Ranking antibody variants against transcription elongation factor A protein 1-like

The binder, an antibody Fv, covers a mostly helical surface of transcription elongation factor A protein 1-like, where lysines and arginines lie among exposed nonpolar side chains. All structures and binding outcomes here are computed, not measured.

Target sequence: MAKNQEVEYIAKKLDKMVHKKNTDGALDLLRELKNIKMSLETLQSTRVGMSVNAVRKHSSEEEVQTLAKVLIKSWKKLLDGAEGKPEEKEKKNEDSPVRSSSTSKGSDSTEKRSVAH

Starting binder: VH: QVQLVQSGAEVKKPGASVKVSCKASGYTFTNHFLNWVRQATGQGLEWMGWMKTYTGLTGYAQKFQGRVTMTRNTSISTAYMELSSLRSEDTAVYYCARELPYKVSGDSDAMDVWGQGTTVTVSS VL: QSVLTQPPSVSAAPGQKVTISCSGSSSNIGKNDVYWYQQLPGTAPKLLIYSNNKRPSGIPDRFSGSKSGTSATLGITGLQTGDEADYYCGTGDPSFGPEVVFGGGTKLTVL

A model of the two together, with the target as the first chain:
């Protein structure tokens, strides 16, 4: 609960920076997010992924964009791990545009962790 | 089924404004960014901006900054794009398009569902 | 004048394979995912490929995508007459703020 409130405050600060078209200080907030052990519940309830994505979309600062991408990709992996192992018998089934790519980067490193344990 | 349905065609004179609506159905409207993209006859796609539908936060393409306003009404799952100070060069088909959520595509800005388009004609 | 460069047209016979190139730069394709749209005559664009090589639900596996360096490629095998369309690549280019950039489009003719 306290973690949800902390993450929610960071999300609101990031949105305010994008609204004001001034993302000075965004890098520090993204570093704070990187140090938080994120849970599925916190991601869903705070919607922080959308706020980080808005910062990535808005900022022309390469370091900000890079860290935002790292966070988004790690949270996507957390969501994929929570659904079960990629090699589970997930069927490839069809076939909705919202279908997640289980092998994400197409790299063997994607299997290295599941936060959902 | 997931769909975006846009308002009908508009004919405008130079200097006027146009406001196009885009009603979403079949999904949770506030869970996706929405974009506006236009296409002049026989031309390619031109991105105008994105909107975070949950809060109304926007980012506009530099070319349209100052002339475009994107808004929404979440209670009726409808987005709007208003373009002011119209010129003949603004004659195009205007599309709203939903982004894939980051949990599907990561940091991609890909747009998986598009409206049918709204033709805006600006003529003297 | 498109930020991303595509050939203006390609053609092939039914059943053949075609590739469509998309050339960008280190500020766009070099660091951002590429997506591809199909636009049939008189219709809205339709997403074919996202995240460089992923297909949304309903897109057959004869459509494929790849990316290397600052270039991307759409591959289409088993060409059908219904594949005649314009094809656009797109990606983010954050050089000067929030920008989505597209290629100029490639018209595919199936002869």
């Amino acid at each position: 609960m306290a973690k949800n409130q902390e993450v929610e405050y960071i999300a609101k600060k990031l949105d305010k920076m994008v609204h004001k078209k001034n993302t000075d200080g965004a890098l520090d907030l993204l570093r704070e997010l990187k140090n938080i052990k994120m849970s599925l519940e916190t991601l869903q309830s705070t919607r922080v992924g959308m706020s980080v994505n808005a910062v990535r979309k808005h900022s022309s600062e390469e370091e900000v964009q890079t860290l935002a991408k790292v966070l988004i990709k790690s949270w996507k992996k957390l969501l994929d791990g929570a659904e079960g192992k990629p090699e589970e018998k997930e069927k490839k089934n069809e076939d909705s545009p919202v279908r997640s790519s289980s092998t994400s980067k197409g790299s063997d490193s994607t299997e290295k962790r599941s936060v959902a344990h | 089924q997931v769909q975006l349905v846009q308002s009908g065609a508009e004919v405008k004179k130079p200097g006027a404004s146009v406001k196009v609506s885009c009603k979403a159905s079949g999904y949770t409207f506030t869970n996706h960014f929405l974009n506006w993209v236009r296409q002049a006859t026989g031309q390619g796609l031109e991105w105008m901006g994105w909107m975070k539908t949950y809060t109304g936060l926007t980012g506009y393409a530099q070319k349209f900054q100052g002339r475009v306003t994107m808004t929404r009404n979440t209670s009726i799952s409808t987005a709007y794009m208003e373009l002011s100070s119209l010129r003949s060069e603004d004659t195009a088909v205007y599309y709203c398009a939903r982004e894939l959520p980051y949990k599907v595509s990561g940091d991609s800005d890909a747009m998986d569902v598009w409206g049918q388009g709204t033709t805006v004609t600006v003529s003297s | 004048q498109s930020v991303l460069t595509q050939p203006p047209s390609v053609s092939a016979a039914p059943g053949q394979k075609v590739t469509i190139s998309c050339s960008g730069s280190s500020s766009n394709i070099g660091k951002n995912d590429v997506y591809w749209y199909q636009q049939l005559p008189g219709t809205a664009p339709k997403l074919l490929i996202y995240s460089n090589n992923k297909r949304p639900s309903g897109i057959p596996d004869r459509f494929s995508g790849s990316k290397s360096g600052t270039s991307a490629t759409l591959g289409i095998t088993g060409l059908q007459t219904g594949d005649e369309a314009d094809y656009y690549c797109g990606t983010g280019d954050p050089s000067f703020g929030p920008e989505v950039v597209f290629g100029g489009g490639t018209k595919l003719t199936v002869l």

Numbering runs sequentially along each chain, not by an antibody scheme. Each trial edits the current lead, initially the starting binder.

1. Is heavy-chain L57N with light-chain S57H a predicted improvement or regression in binding? A regression. In CDR-H2, leucine lies against target D15, V18 and H19. Asparagine keeps the latter two contacts and hydrogen-bonds to the D15 backbone, while the CDR-L2 histidine only grazes the target. A polar amide may cover target V18 less well, but neither edit is tested alone. Both are dropped.

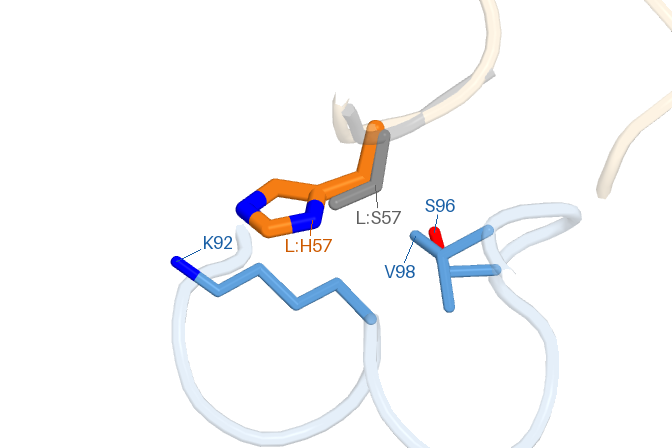
Light-chain S57H near target K92, S96 and V98, with the old side chain gray, the new one orange and target residues blue. Only one of the repeated predictions is pictured each time, with dashes for its possible hydrogen bonds; the text follows the consensus of the predictions, so the two can differ.

2. Do heavy-chain Y54L and light-chain Y50S give a predicted gain, loss or wash? A loss. Leucine, like the CDR-H2 tyrosine, rests against target R47, while the framework serine loses a faint contact with target R99. The binder shifts, weakening CDR-H3's contact with target R56 and I72. Either edit could be responsible, and neither is kept.

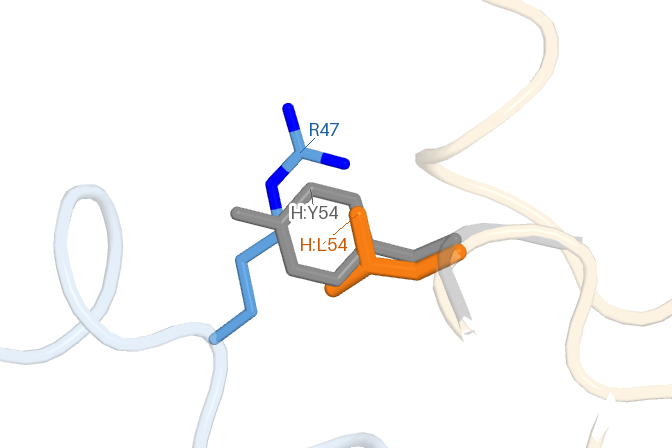
Heavy-chain Y54L beside target R47.

3. Does heavy-chain Y102V raise, lower or preserve predicted binding? It lowers it sharply. This CDR-H3 tyrosine spans target G49, I72 and L79, and the valine variant cannot be placed reliably. Valine may be too short to anchor the loop in this particular design. The current lead stands.

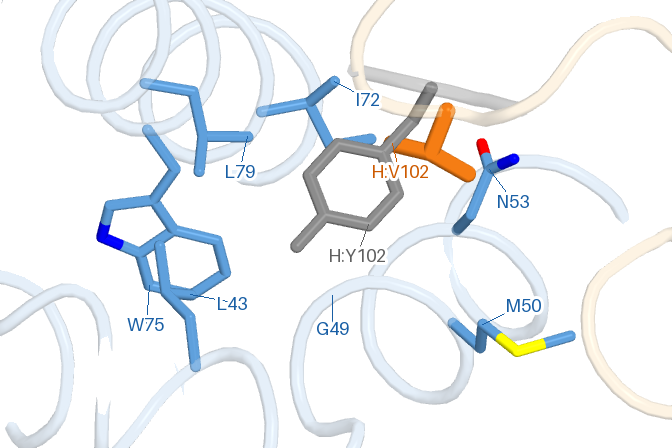
Heavy-chain Y102V overlaid on the earlier pose, near target G49, I72 and L79.

4. Are heavy-chain V104A and D107W positive, negative or null for predicted affinity? Strongly negative, most likely. The valine only brushes the target, but the aspartate contacts target R56, K69 and I72, its backbone hydrogen-bonding to R56. The variant has no dependable modelled complex, so contacts cannot show which CDR-H3 edit does the harm. Both are discarded.

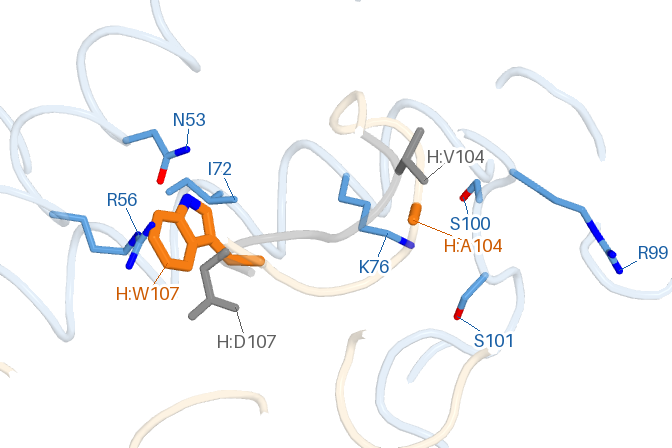
Heavy-chain V104A and D107W overlaid on the earlier pose, near target R56, I72 and K76.

5. Is predicted binding lower or higher after heavy-chain K103L? Much higher. Lysine at this CDR-H3 position meets only target L79, whereas leucine nestles against W75, K76 and L79. The backbone of heavy-chain V104 also gains a hydrogen bond to target K76. Leucine probably suits this largely nonpolar patch, and it removes a positive charge near a target lysine. This variant becomes the current lead.

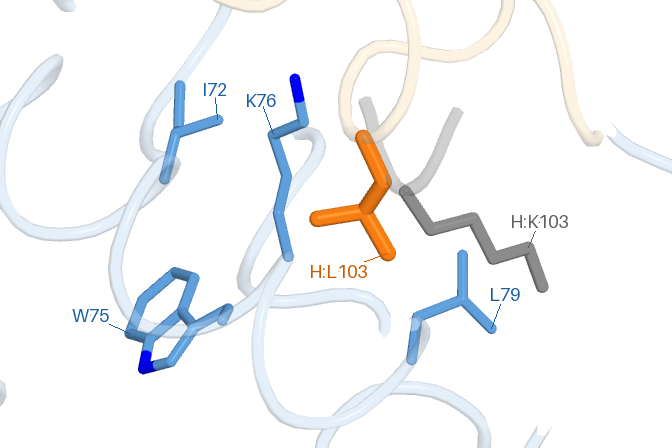
Heavy-chain K103L among target I72, W75, K76 and L79.

6. Should heavy-chain F33L go into affinity maturation? No; it is predicted to undermine binding severely. The CDR-H1 phenylalanine lies across target M50, N53, A54 and K57, at the center of the site. With leucine, no reliable binding arrangement emerges, suggesting that a smaller aliphatic group cannot replace the flat ring.

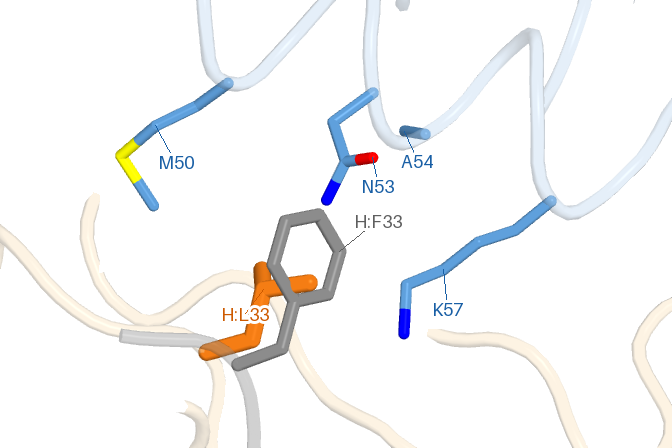
Heavy-chain F33L with target M50, N53, A54 and K57.

7. Is heavy-chain F33I a predicted improvement or regression over the current lead? A large regression. Isoleucine replaces the same ring against the same target helix, and again the binder's placement is uncertain. Both aliphatic replacements fare badly, so aromatic shape and size seem to matter beyond hydrophobicity. Phenylalanine stays.

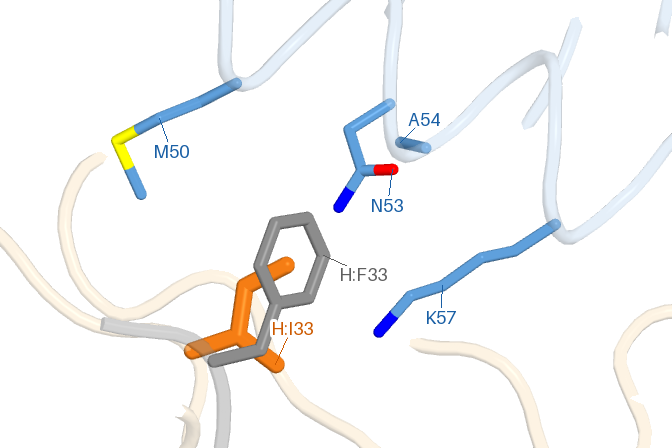
Heavy-chain F33I with target M50, N53, A54 and K57.

8. Is heavy-chain Y102K a gain, loss or wash for computed binding? A heavy loss. Tyrosine now touches target G49, M50 and I72, while lysine finds no lasting partner. CDR-H3 also loses its backbone hydrogen bonds to target K76 and R56. A charged side chain is probably ill suited to this nonpolar spot, and the edit is dropped.

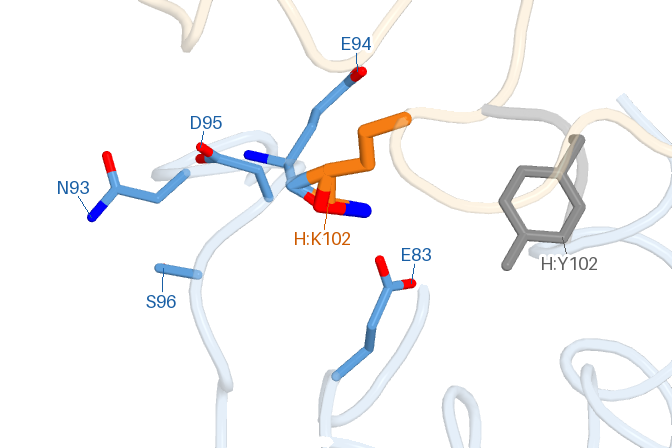
Heavy-chain Y102K in the new pose, with target E83, E94 and D95.

9. Do heavy-chain T30Y and D107W raise, lower or preserve predicted binding? They roughly preserve it. In CDR-H1, tyrosine leans on target R47, replacing a backbone hydrogen bond. Tryptophan gives up aspartate's salt bridge to target K69 but still touches it and keeps the backbone bond to R56, which needs no particular side chain. Tryptophan is thus tolerated here, despite trial 4. Neither edit is carried forward.

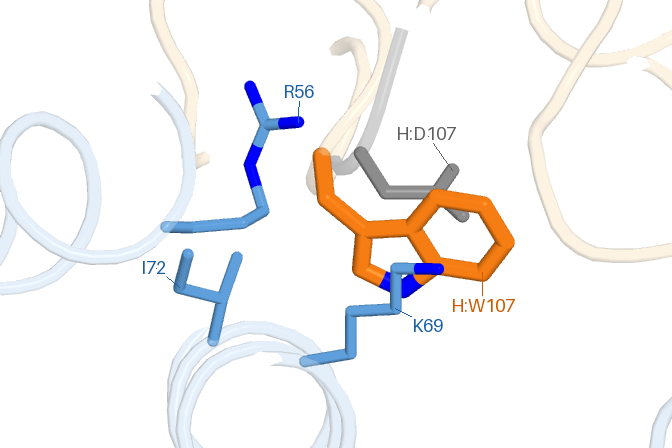
Heavy-chain D107W near target R56, K69 and I72.

10. Are heavy-chain G106K and D109Q positive, negative or null for modelled affinity? Very negative, most likely. Where glycine only skims target I72, lysine contacts K69 and I72 and makes a backbone hydrogen bond to R56. Glutamine, however, forfeits aspartate's salt bridges to target R56 and K57. Both edits make CDR-H3 more positive against a basic surface, a plausible cause, though their shares are unknown. Both are rejected.

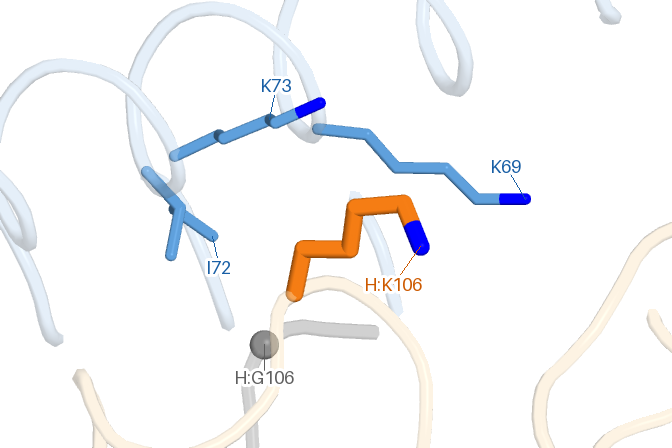
Heavy-chain G106K near target K69, I72 and K73.

11. Is predicted binding lower or higher after heavy-chain Y102V with light-chain P94S? Higher. The binder adopts a different pose, with valine keeping tyrosine's contacts to target M50 and I72 and exchanging G49 for N53. The CDR-L3 serine, like proline, only brushes target Q65. Valine fares badly in trial 3, so perhaps heavy-chain L103 now anchors the loop, or the serine permits the new pose. Both edits enter the current lead.

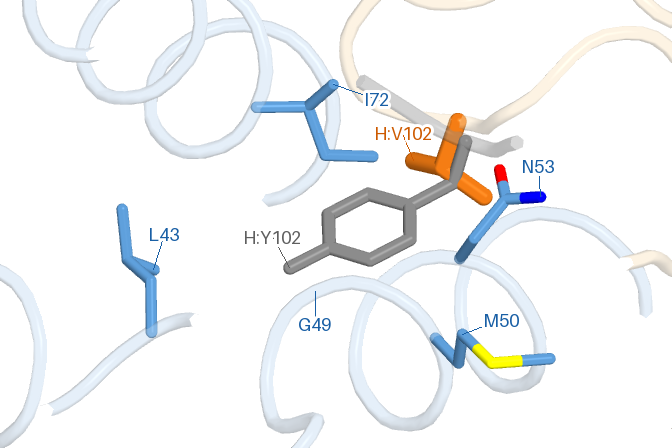
Heavy-chain Y102V among target L43, G49, M50, N53 and I72.

12. Should heavy-chain V102I and light-chain P98D go into affinity maturation? No; they seem to weaken predicted binding. Isoleucine retains target N53 and I72 but trades M50 for G49. In CDR-L3, proline lies along target K57 through S60, whereas aspartate forms salt bridges with R56 and K69. The new charge pairs may not repay the lost packing, although the two edits' effects cannot be separated.

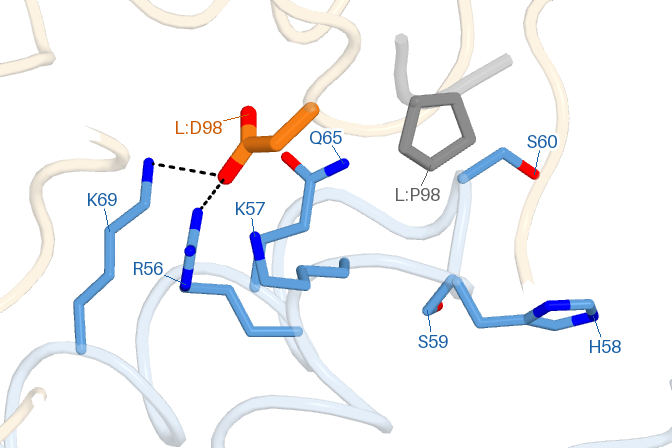
Light-chain P98D near target R56, K57, H58 and K69.

13. Is light-chain P56T a predicted improvement or regression? Neither; it performs on par. In the present pose, neither proline nor threonine at this CDR-L2 position holds a consistent target contact, which probably explains the indifference. The current lead is unchanged.

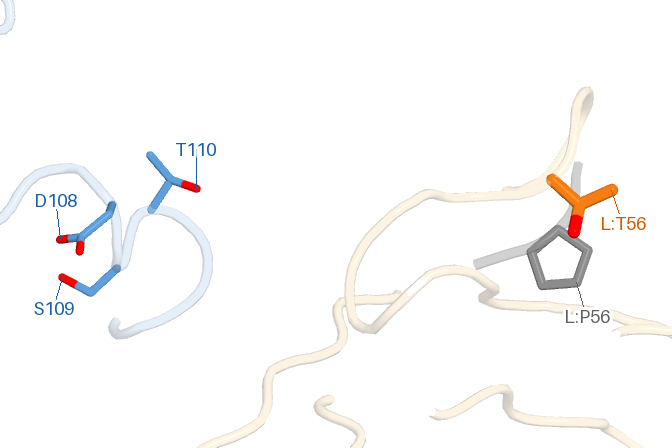
Light-chain P56T with target D108, S109 and T110.

14. Do heavy-chain Y54D and light-chain P98L give a predicted gain, loss or wash? A gain. Aspartate only grazes target R47, where tyrosine rested. Leucine narrows proline's broad contact to target K57 and adds a backbone-to-backbone hydrogen bond there, possibly because it has the amide hydrogen that proline lacks. Heavy-chain L103 also reaches target L43, and the light-chain S94 backbone bonds to target Q65. Neither edit can be credited alone, and both join the current lead.

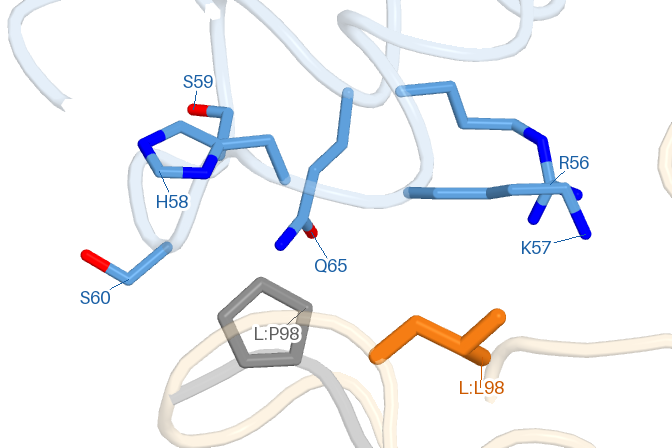
Light-chain P98L beside target K57, H58, S59 and S60.

15. Do heavy-chain V104S and D107Y raise, lower or preserve predicted binding? They leave it about the same. Serine, like valine, makes only glancing contact with target K76. Tyrosine loses the salt bridge to target K69 but adds contact with K73 and a backbone hydrogen bond to R56, while heavy-chain D54 pairs with target R47. These changes may cancel out, and neither edit is kept.

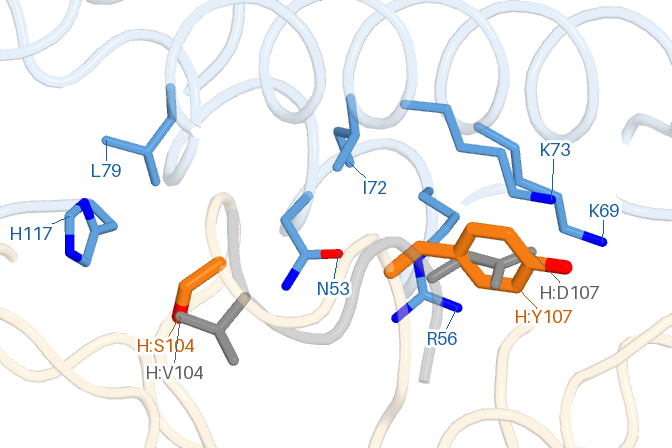
Heavy-chain V104S and D107Y near target R56, K69, K73 and L79.

The best design comes from trial 14 and is predicted to bind far better than the start. It carries heavy-chain Y54D, Y102V and K103L with light-chain P94S and P98L.

Final binder: VH: QVQLVQSGAEVKKPGASVKVSCKASGYTFTNHFLNWVRQATGQGLEWMGWMKTDTGLTGYAQKFQGRVTMTRNTSISTAYMELSSLRSEDTAVYYCARELPVLVSGDSDAMDVWGQGTTVTVSS VL: QSVLTQPPSVSAAPGQKVTISCSGSSSNIGKNDVYWYQQLPGTAPKLLIYSNNKRPSGIPDRFSGSKSGTSATLGITGLQTGDEADYYCGTGDSSFGLEVVFGGGTKLTVL

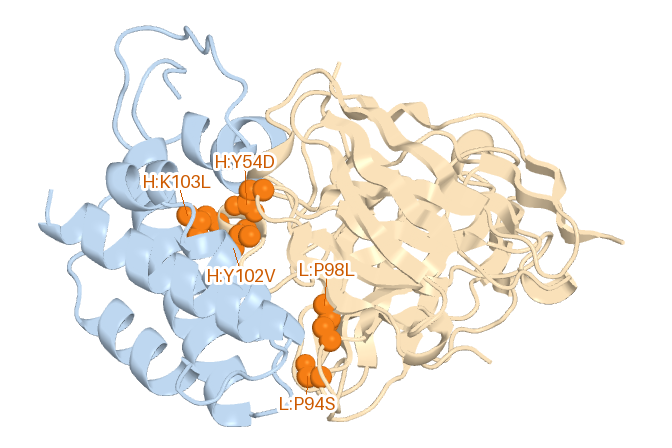
The final complex, with the target pale blue, the binder pale orange and side chains that differ from the start as orange spheres.

The predictions favor a nonpolar center bordered by acidic residues. They call for an aromatic ring at heavy-chain 33 against the target helix bearing M50 and K57, and leucine at heavy-chain 103 beside target L43 and W75. Heavy-chain 102 suits an uncharged side chain near target I72, with valine favored only alongside heavy-chain L103 and light-chain S94. Heavy-chain E99 and D109 pair with the target's basic R56 and K57 patch, and heavy-chain K52 with target D15. Leucine at light-chain 98, bonding through its backbone to target K57, is favored together with heavy-chain D54, while heavy-chain 107 can accept large aromatics in some backgrounds.

The predictions disfavor leucine or isoleucine at heavy-chain 33, lysine at heavy-chain 102 or 103, and added positive charge in CDR-H3 where it faces the target's lysines and arginines.